How does a nanobody hold a surface where oily side chains lie beside charged ones? That is the problem posed by the MPN domain of the UPF0758 protein PFLU_5982 from Pseudomonas fluorescens. A helix and neighbouring strands offer mostly nonpolar groups, while the adjoining loops carry arginine, histidine and glutamate, which need water or polar partners.

Target sequence: VLESPKAVRDYLKAMLRHEPHEIFGCLFLDSRHRVLGFEALSQGTIDAAMVYPRQVVKRALAYNAAALILCHNHPSGSLEPSAADRKLTKLLQKALEVVDVRVLDHIIVGDGDPLSMAEYGWL

Starting nanobody: QVQLVESGGGVVQPGRSLRLSCAASGFTFSNADMGWYRQAPGKQRELVARILLFLRKINYADSVKGRFTISRDNSKNTMYLQMNSLKPEDTAVYYCAALPLGSIDEIREHWGQGTQVTVSS

The two are predicted to dock like this:
């Protein structure tokens, strides 16, 4: 489990670390946790109001996903999840639970090793 | 088994061009992020260029923008790095890297053995 989040964290860092603005995205997974796709759901100046649960649900269903991993980068390099990040994660988790899609983690990309919110108990 | 074999390195004079190739096998080539990295003696390995599959973007190191071009040919399972206007500071071992996408338990960065590029008069 921790090994899987590290490999995914390294991948998401490679994808997002050098982006000049905040990108919020989802890695969509099937029931065997195979990658179905990745989508950037929000770009630019971000807070919880800019990521809409209905959009995430729509994309999850379109992929026929069983699970997903949330991610975003902090262009500042900070790895700390904000109160808004934690609130958004819980909101999305509840929304996706209704349609039987499991949120496995939320990965924050910044300077250094990406932070797994699941590892720190926020999921 | 994932295998990445770089070729095309050599010794060239400043201002000249080289084209590196990375022949890939052991994974679905079209379903992988791939890139080129380099490591000069006494320095850390650094990004040169990377294809970000899902973002449909290519990231280049600032030092090579406008001079180097990364590309891929899915029919030949081969990635290329066209290096124009080479400078002595481009001297390094160049590594092909691949991140095949599959089960999240199996996602791992894979590296080739490297090919030497030396730019000197």
């Amino acid at each position: 489990v921790l090994e899987s989040p590290k490999a995914v964290r390294d991948y998401l860092k490679a994808m997002l670390r050098h982006e000049p603005h905040e990108i919020f995205g989802c890695l969509f997974l099937d029931s065997r946790h195979r990658v179905l796709g990745f989508e950037a759901l929000s770009q630019g100046t971000i807070d919880a109001a800019m990521v809409y649960p209905r959009q995430v649900v729509k994309r999850a269903l379109a992929y026929n996903a069983a699970a997903l991993i949330l991610c975003h980068n902090h262009p500042s390099g900070s790895l700390e999840p904000s109160a808004a990040d934690r609130k958004l994660t819980k909101l999305l988790q509840k929304a996706l639970e209704v349609v039987d899609v499991r949120v496995l983690d939320h990965i924050i990309v910044g300077d250094g090793d990406p932070l797994s919110m699941a590892e720190y108990g926020w999921l | 088994q994932v295998q990445l074999v770089e070729s095309g390195g050599g010794v060239v004079q400043p201002g000249r061009s080289l084209r590196l190739s990375c022949a890939a096998s052991g994974f679905t080539f079209s379903n992988a992020d791939m890139g080129w990295y380099r490591q000069a003696p006494g320095k850390q390995r650094e990004l040169v260029a990377r294809i970000l599959l899902f973002l449909r973007k290519i990231n280049y190191a600032d030092s090579v923008k406008g001079r180097f071009t990364i590309s891929r040919d899915n029919s030949k399972n081969t990635m290329y790095l066209q290096m124009n206007s080479l400078k002595p500071e481009d001297t390094a071992v160049y590594y092909c890297a691949a991140l095949p996408l599959g089960s999240i338990d199996e996602i791992r960065e894979h590296w080739g053995q490297g090919t030497q590029v030396t730019v000197s008069s």

Every structure and binding outcome here is computed, and none has been measured. Residues are numbered sequentially along each chain, without an antibody numbering scheme.

At the start, the binder's CDR2 loop lies against the target's Met15, Glu19 and Phe38, CDR3 reaches from the target's helix to His33 and Val35, and all three CDRs meet the target's Tyr11. Each trial makes one change to the parent, the best design so far.

What does L101S, a small polar residue in place of a CDR3 leucine, do?

Result: The modelled interaction gets much weaker, and the parent stays. The binder's Leu101 rests against Tyr11 on the target's helix, whereas the serine variant cannot be placed reliably on the target. Serine probably offers too little nonpolar surface to cover the aromatic ring.

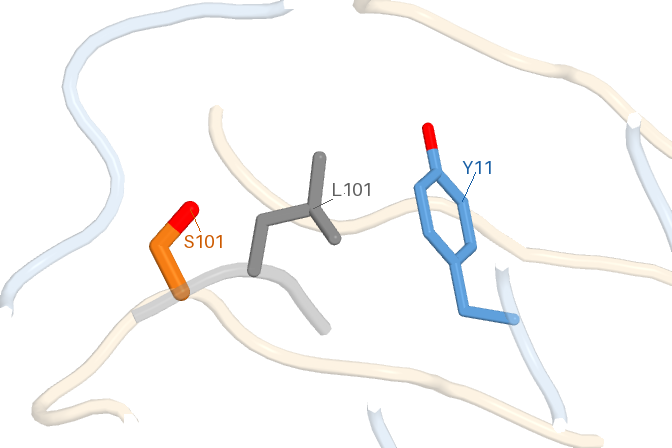
L101S beside the target's Tyr11, with the old side chain gray, the new one orange and target residues blue. The close-ups each come from a single predicted structure, whose polar contacts are dashed; a bond that most other predictions lack is treated as absent in the text.

What follows from D105L, which exchanges a CDR3 charge for a hydrocarbon?

Result: Predicted binding is about the same, so the change is not kept. The binder's Asp105 has no consistent partner, and leucine only grazes the target's Pro5. Elsewhere, the binder's Leu55 loses contact with the target's Phe38. Added hydrophobicity seems to earn little where so little of it is buried.

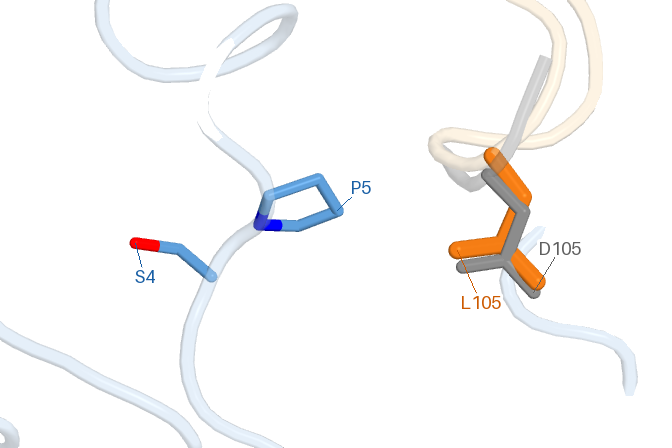
D105L near the target's Ser4 and Pro5.

How does I104T, also in CDR3, fare?

Result: It is predicted to impair binding severely, and isoleucine remains. The binder's Ile104 nestles among the target's Val8, Leu29 and His33 and forms a backbone-to-backbone hydrogen bond with His33. With threonine, no dependable bound arrangement emerges. Threonine keeps the branching but is shorter and carries a hydroxyl, which likely suits this largely nonpolar spot poorly.

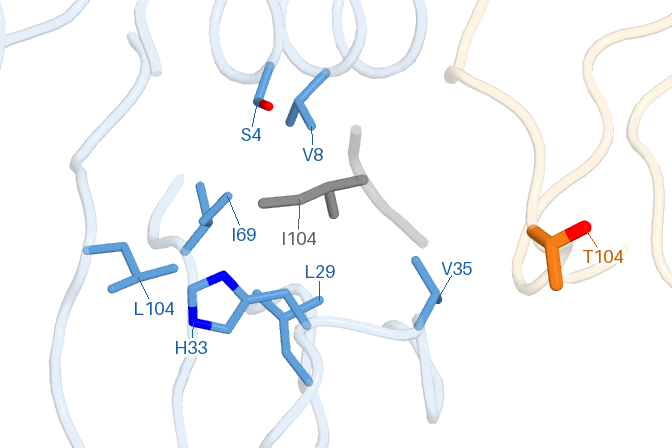
I104T laid onto the parent's pose, among target residues including Val8, Leu29, His33 and Val35.

What happens when S103R lengthens the neighbouring side chain?

Result: The modelled interaction gets stronger, and this variant becomes the parent. The binder's Ser103 only brushes the target loop of Arg32, His33 and Arg34. Arginine donates a hydrogen bond to the backbone of Arg32 and lies against Arg34. Those specific contacts apparently outweigh the cost of bringing positive charges together.

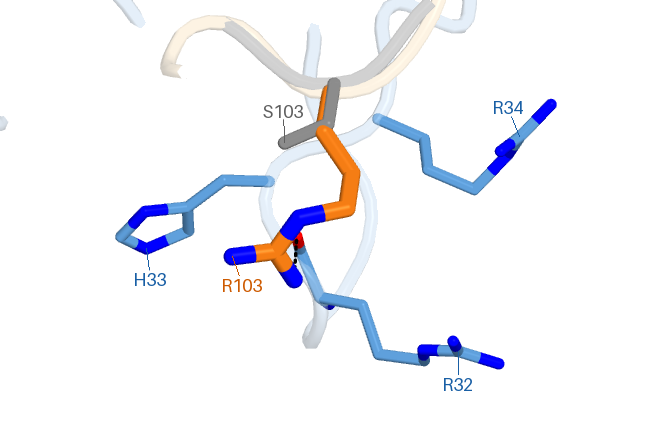
S103R beside the target's Arg32, His33 and Arg34.

What comes of G102Y, which gives a CDR3 glycine an aromatic ring?

Result: Predicted binding is greatly impaired, so glycine stays. The backbone of the binder's Gly102 hydrogen-bonds to that of the target's Val35, and the tyrosine variant has no trustworthy placement. So close an approach may leave no room for a ring, or the loop may need glycine's unusual backbone freedom.

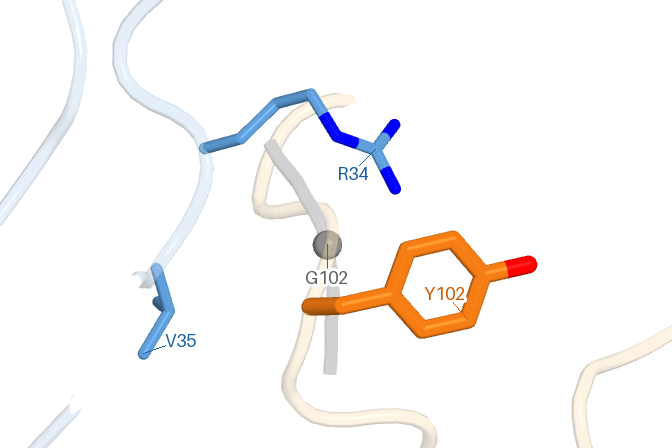
G102Y laid onto the parent's pose, beside the target's Arg34 and Val35.

What does trimming one carbon from CDR3 with I107V do?

Result: The modelled interaction gets weaker, and the change is dropped. The binder's Ile107 lightly touches the target's Ala7 and Val35, while valine makes similarly faint contact with Ala7 and Val8. Packing is also lost between the binder's Phe54, Arg103 and Ile104 and the target's Tyr11, Arg34 and Pro5, respectively. The shorter side chain may seat the loops less snugly.

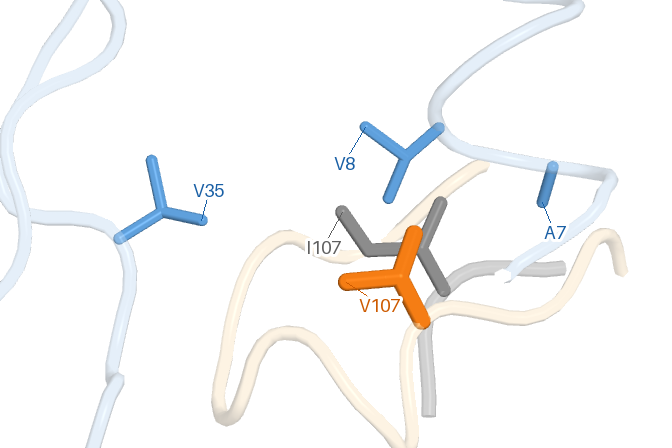
I107V near the target's Ala7, Val8 and Val35.

How does L101D, which makes this CDR3 position acidic, compare with the parent?

Result: The change is predicted to impair binding sharply and is set aside. Where the binder's Leu101 covers the target's Tyr11, aspartate leaves the complex without a reliable pose. Serine fares similarly, which suggests that the common problem is the loss of a sizeable nonpolar side chain.

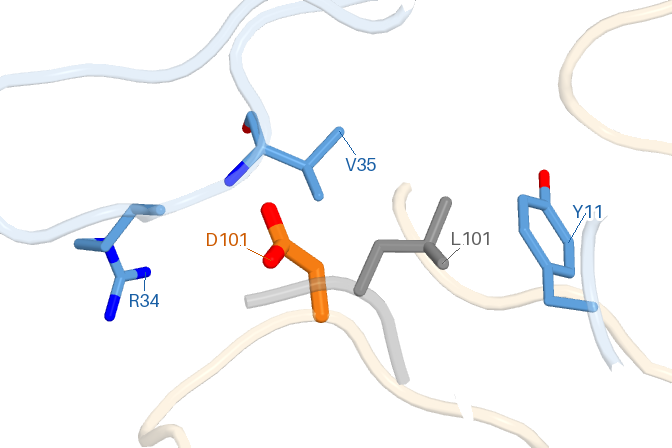
L101D laid onto the parent's pose, with the target's Tyr11, Arg34 and Val35.

What if I107L moves a side-chain branch without adding any atoms?

Result: The modelled interaction gets much stronger, and the new parent carries S103R/I107L. In place of isoleucine's glancing contacts, the binder's Leu107 sits against the target's Val8, Tyr11 and Val35. Leucine branches farther from the backbone, which plausibly puts its bulk where this patch can receive it. The binder's framework residue Tyr37 also gains hydrogen bonds to the target's Arg17 and His18, while the binder's Phe54 leaves the target's Tyr11, Val35 and Gly37, so the effect may not be purely local.

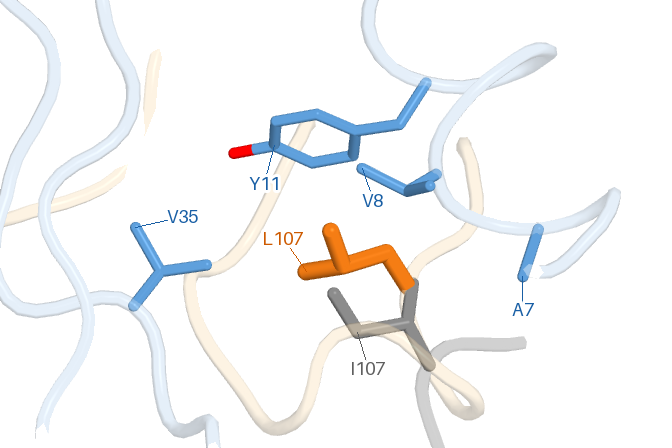
I107L among the target's Ala7, Val8, Tyr11 and Val35.

What is the effect of L99D, near the start of CDR3?

Result: Binding is expected to be far weaker, and the parent is retained. The binder's Leu99 lies along the target's helix at Tyr11, Ala14 and Met15, and its backbone hydrogen-bonds to Tyr11. The aspartate variant cannot be positioned with confidence. A carboxylate here would probably shed water without finding a compensating charge.

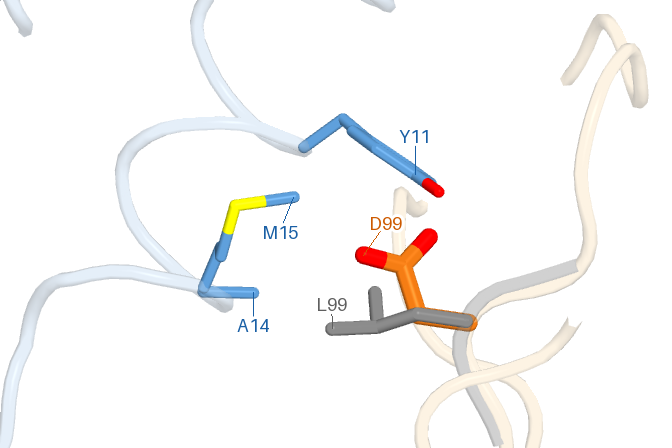
L99D laid onto the parent's pose, against the target's Tyr11, Ala14 and Met15.

And R108V, toward the other end of CDR3?

Result: The modelled interaction gets far weaker, so arginine stays. The binder's Arg108 only skims the target's Tyr11, and valine has no stable contact. The binder shifts: its Tyr37 loses the target's Arg17 and His18, while its Phe54 regains Tyr11, Val35 and Gly37. Arginine's own slight contact does not explain so large a loss.

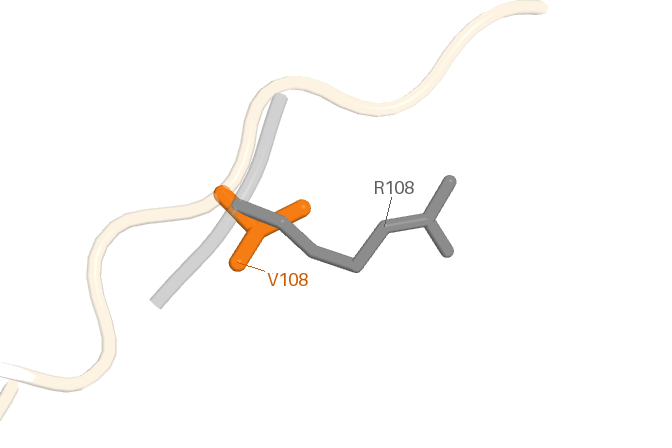
R108V with the parent laid onto the new pose and no target residue close enough to be drawn.

What happens when L107A leaves only a methyl group at this CDR3 position?

Result: Predicted binding is heavily impaired, and leucine is kept. Alanine gives up the packing against the target's Val8, Tyr11 and Val35 and scarcely reaches Ala7. The binder's Tyr37 also loses its hydrogen bonds, although CDR2 gains some packing. Taken with valine and isoleucine, this suggests that the position needs both reach and a suitable shape.

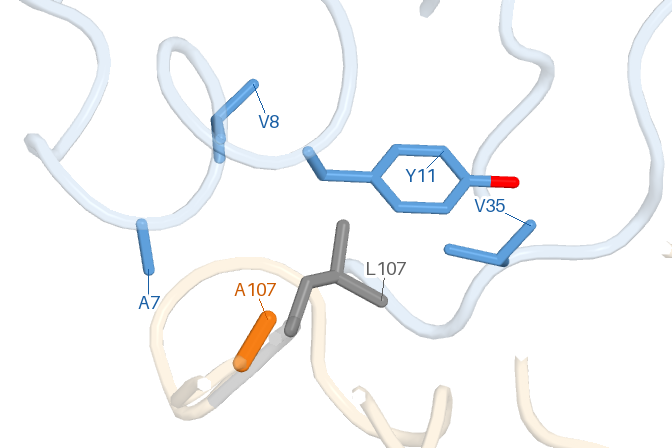
L107A with the target's Ala7, Val8, Tyr11 and Val35.

How does CDR2 respond to R50W?

Result: The modelled interaction gets much weaker, and the parent stands. The binder's Arg50 hydrogen-bonds to the backbone of the target's Ala14 and Met15 and leans on His18, despite the like charge of the target's Arg17 nearby. Tryptophan makes no lasting contact. Its rigid ring presumably cannot replace a flexible side chain that offers several donors to backbone carbonyls near the helix end.

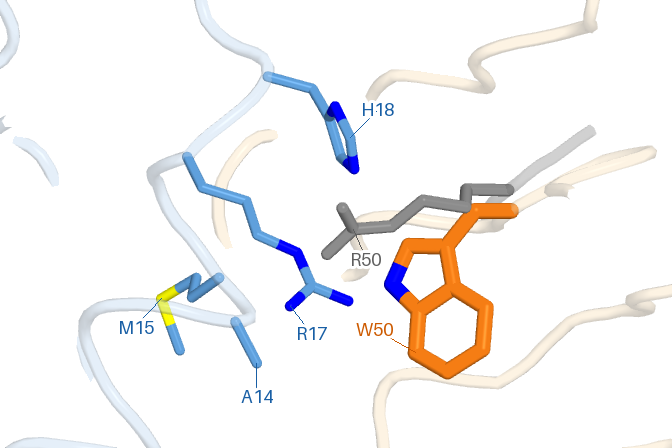
R50W beside the target's Ala14, Met15, Arg17 and His18.

What does L55D, an added acid in CDR2, bring?

Result: It is predicted to impair binding greatly and is not carried forward. The binder's Leu55 rests on the target's Glu19 and Ile23, but aspartate finds no steady partner. The pose moves, and the binder's Tyr37 parts from the target's Arg17 and His18. Lost nonpolar contact and repulsion from Glu19 are both plausible causes.

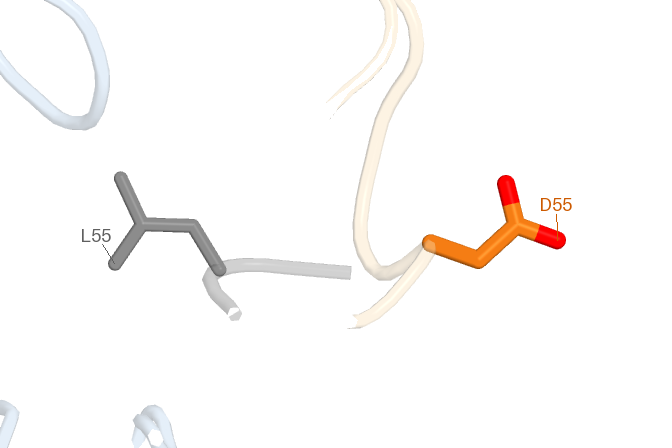
L55D with the parent laid onto the new pose and no target residue near enough to be drawn.

What about F54V, which replaces a CDR2 ring with a small branched group?

Result: The modelled interaction gets far weaker, leaving the parent in place. In this parent, the binder's Phe54 meets the target's Phe38. Valine touches both Phe38 and Met15, so the local contacts alone do not explain the drop. The ring may fill the space better, and the loss of the hydrogen bonds made by the binder's Tyr37 could contribute.

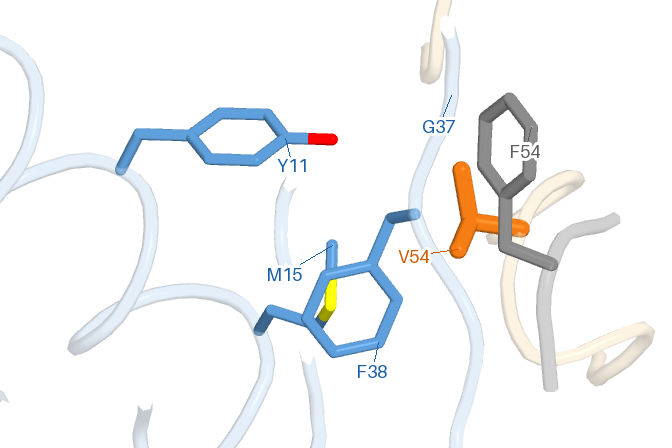
F54V among the target's Tyr11, Met15, Gly37 and Phe38.

Where does N59Y, farther along CDR2, lead?

Result: Predicted binding is impaired, and asparagine remains. The binder's Asn59 just reaches the target's Glu19, whereas tyrosine settles against His18. The binder's Phe54 and Leu55 gain packing, but its Tyr37 loses the target's Arg17 and His18. The two tyrosines may compete for the same histidine.

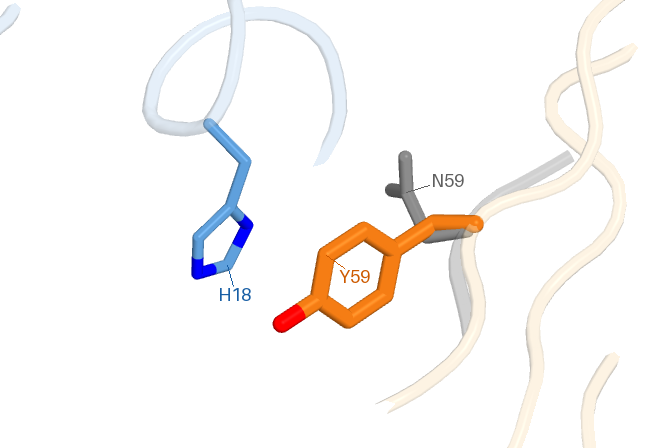
N59Y next to the target's His18.

What does L99I, a swap of isomers in CDR3, do?

Result: The change is predicted to improve binding and is kept. The binder's Leu99 touches the target's Tyr11, Ala14 and Met15, while isoleucine retains only the packing on Tyr11, without the backbone hydrogen bond. However, the binder's Asp33, in CDR1, now hydrogen-bonds to Tyr11 and lies against it, and its Phe54 returns to that ring. Enclosing Tyr11 more fully seems to outweigh the losses, which include the contacts of the binder's Tyr37 with the target's Arg17 and His18.

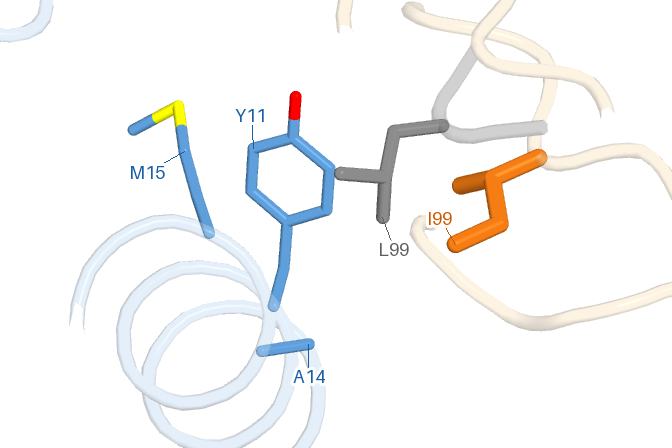
L99I beside the target's Tyr11, Ala14 and Met15.

How does R103Y, a ring in place of a CDR3 charge, turn out?

Result: The modelled interaction is essentially unchanged, so the parent keeps arginine. The binder's Arg103 bonds to the backbone of the target's Arg32 and lies along Arg34. Tyrosine rests against both and hydrogen-bonds to Arg34. Length and hydrogen bonding appear to matter more here than positive charge.

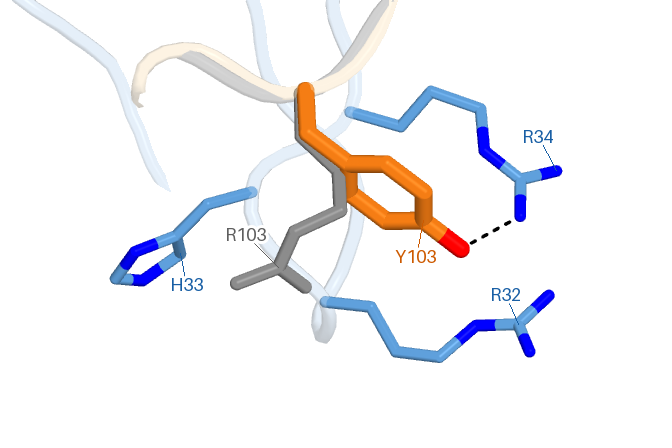
R103Y with the target's Arg32, His33 and Arg34.

Which design is best overall?

It carries L99I/S103R/I107L. Its predicted binding is far stronger than that of the starting nanobody, and its interface is modelled with confidence.

Final sequence: QVQLVESGGGVVQPGRSLRLSCAASGFTFSNADMGWYRQAPGKQRELVARILLFLRKINYADSVKGRFTISRDNSKNTMYLQMNSLKPEDTAVYYCAAIPLGRIDELREHWGQGTQVTVSS

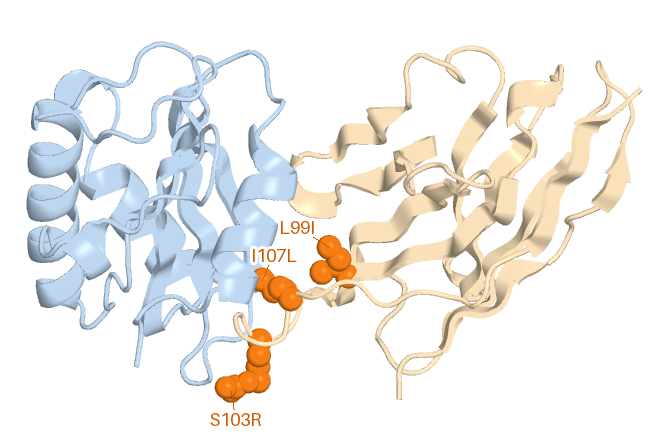
The whole final complex, with the target pale blue, the binder pale orange and the side chains from L99I/S103R/I107L as orange spheres.

What does this target want from a binder?

The predictions favor a closely fitted nonpolar core around the target's Tyr11, supplied by the binder's Phe54, Ile99, Leu101 and Leu107, with a hydrogen bond from its Asp33. The binder's Ile104 extends that core toward the target's Val8 and Leu29, and its Leu55 covers Met15. Shape matters even between isomers: isoleucine is preferred at binder position 99 and leucine at 107.

Around the core, they favor polar groups that reach the target's backbone. The binder's Arg50 bonds to the target's Ala14, its Gly102 to Val35 and its Arg103 to Arg32, although tyrosine serves about as well at 103. The binder's Lys57 forms a salt bridge with the target's Glu19, but no trial tests its worth.

The predictions disfavor aspartate at binder positions 55, 99 and 101, smaller side chains at 54, 101, 104 and 107, and the bulky rings tried at 50, 59 and 102. They also favor keeping the binder's Arg108 over valine, a reminder that a residue with little direct contact is not always free to change.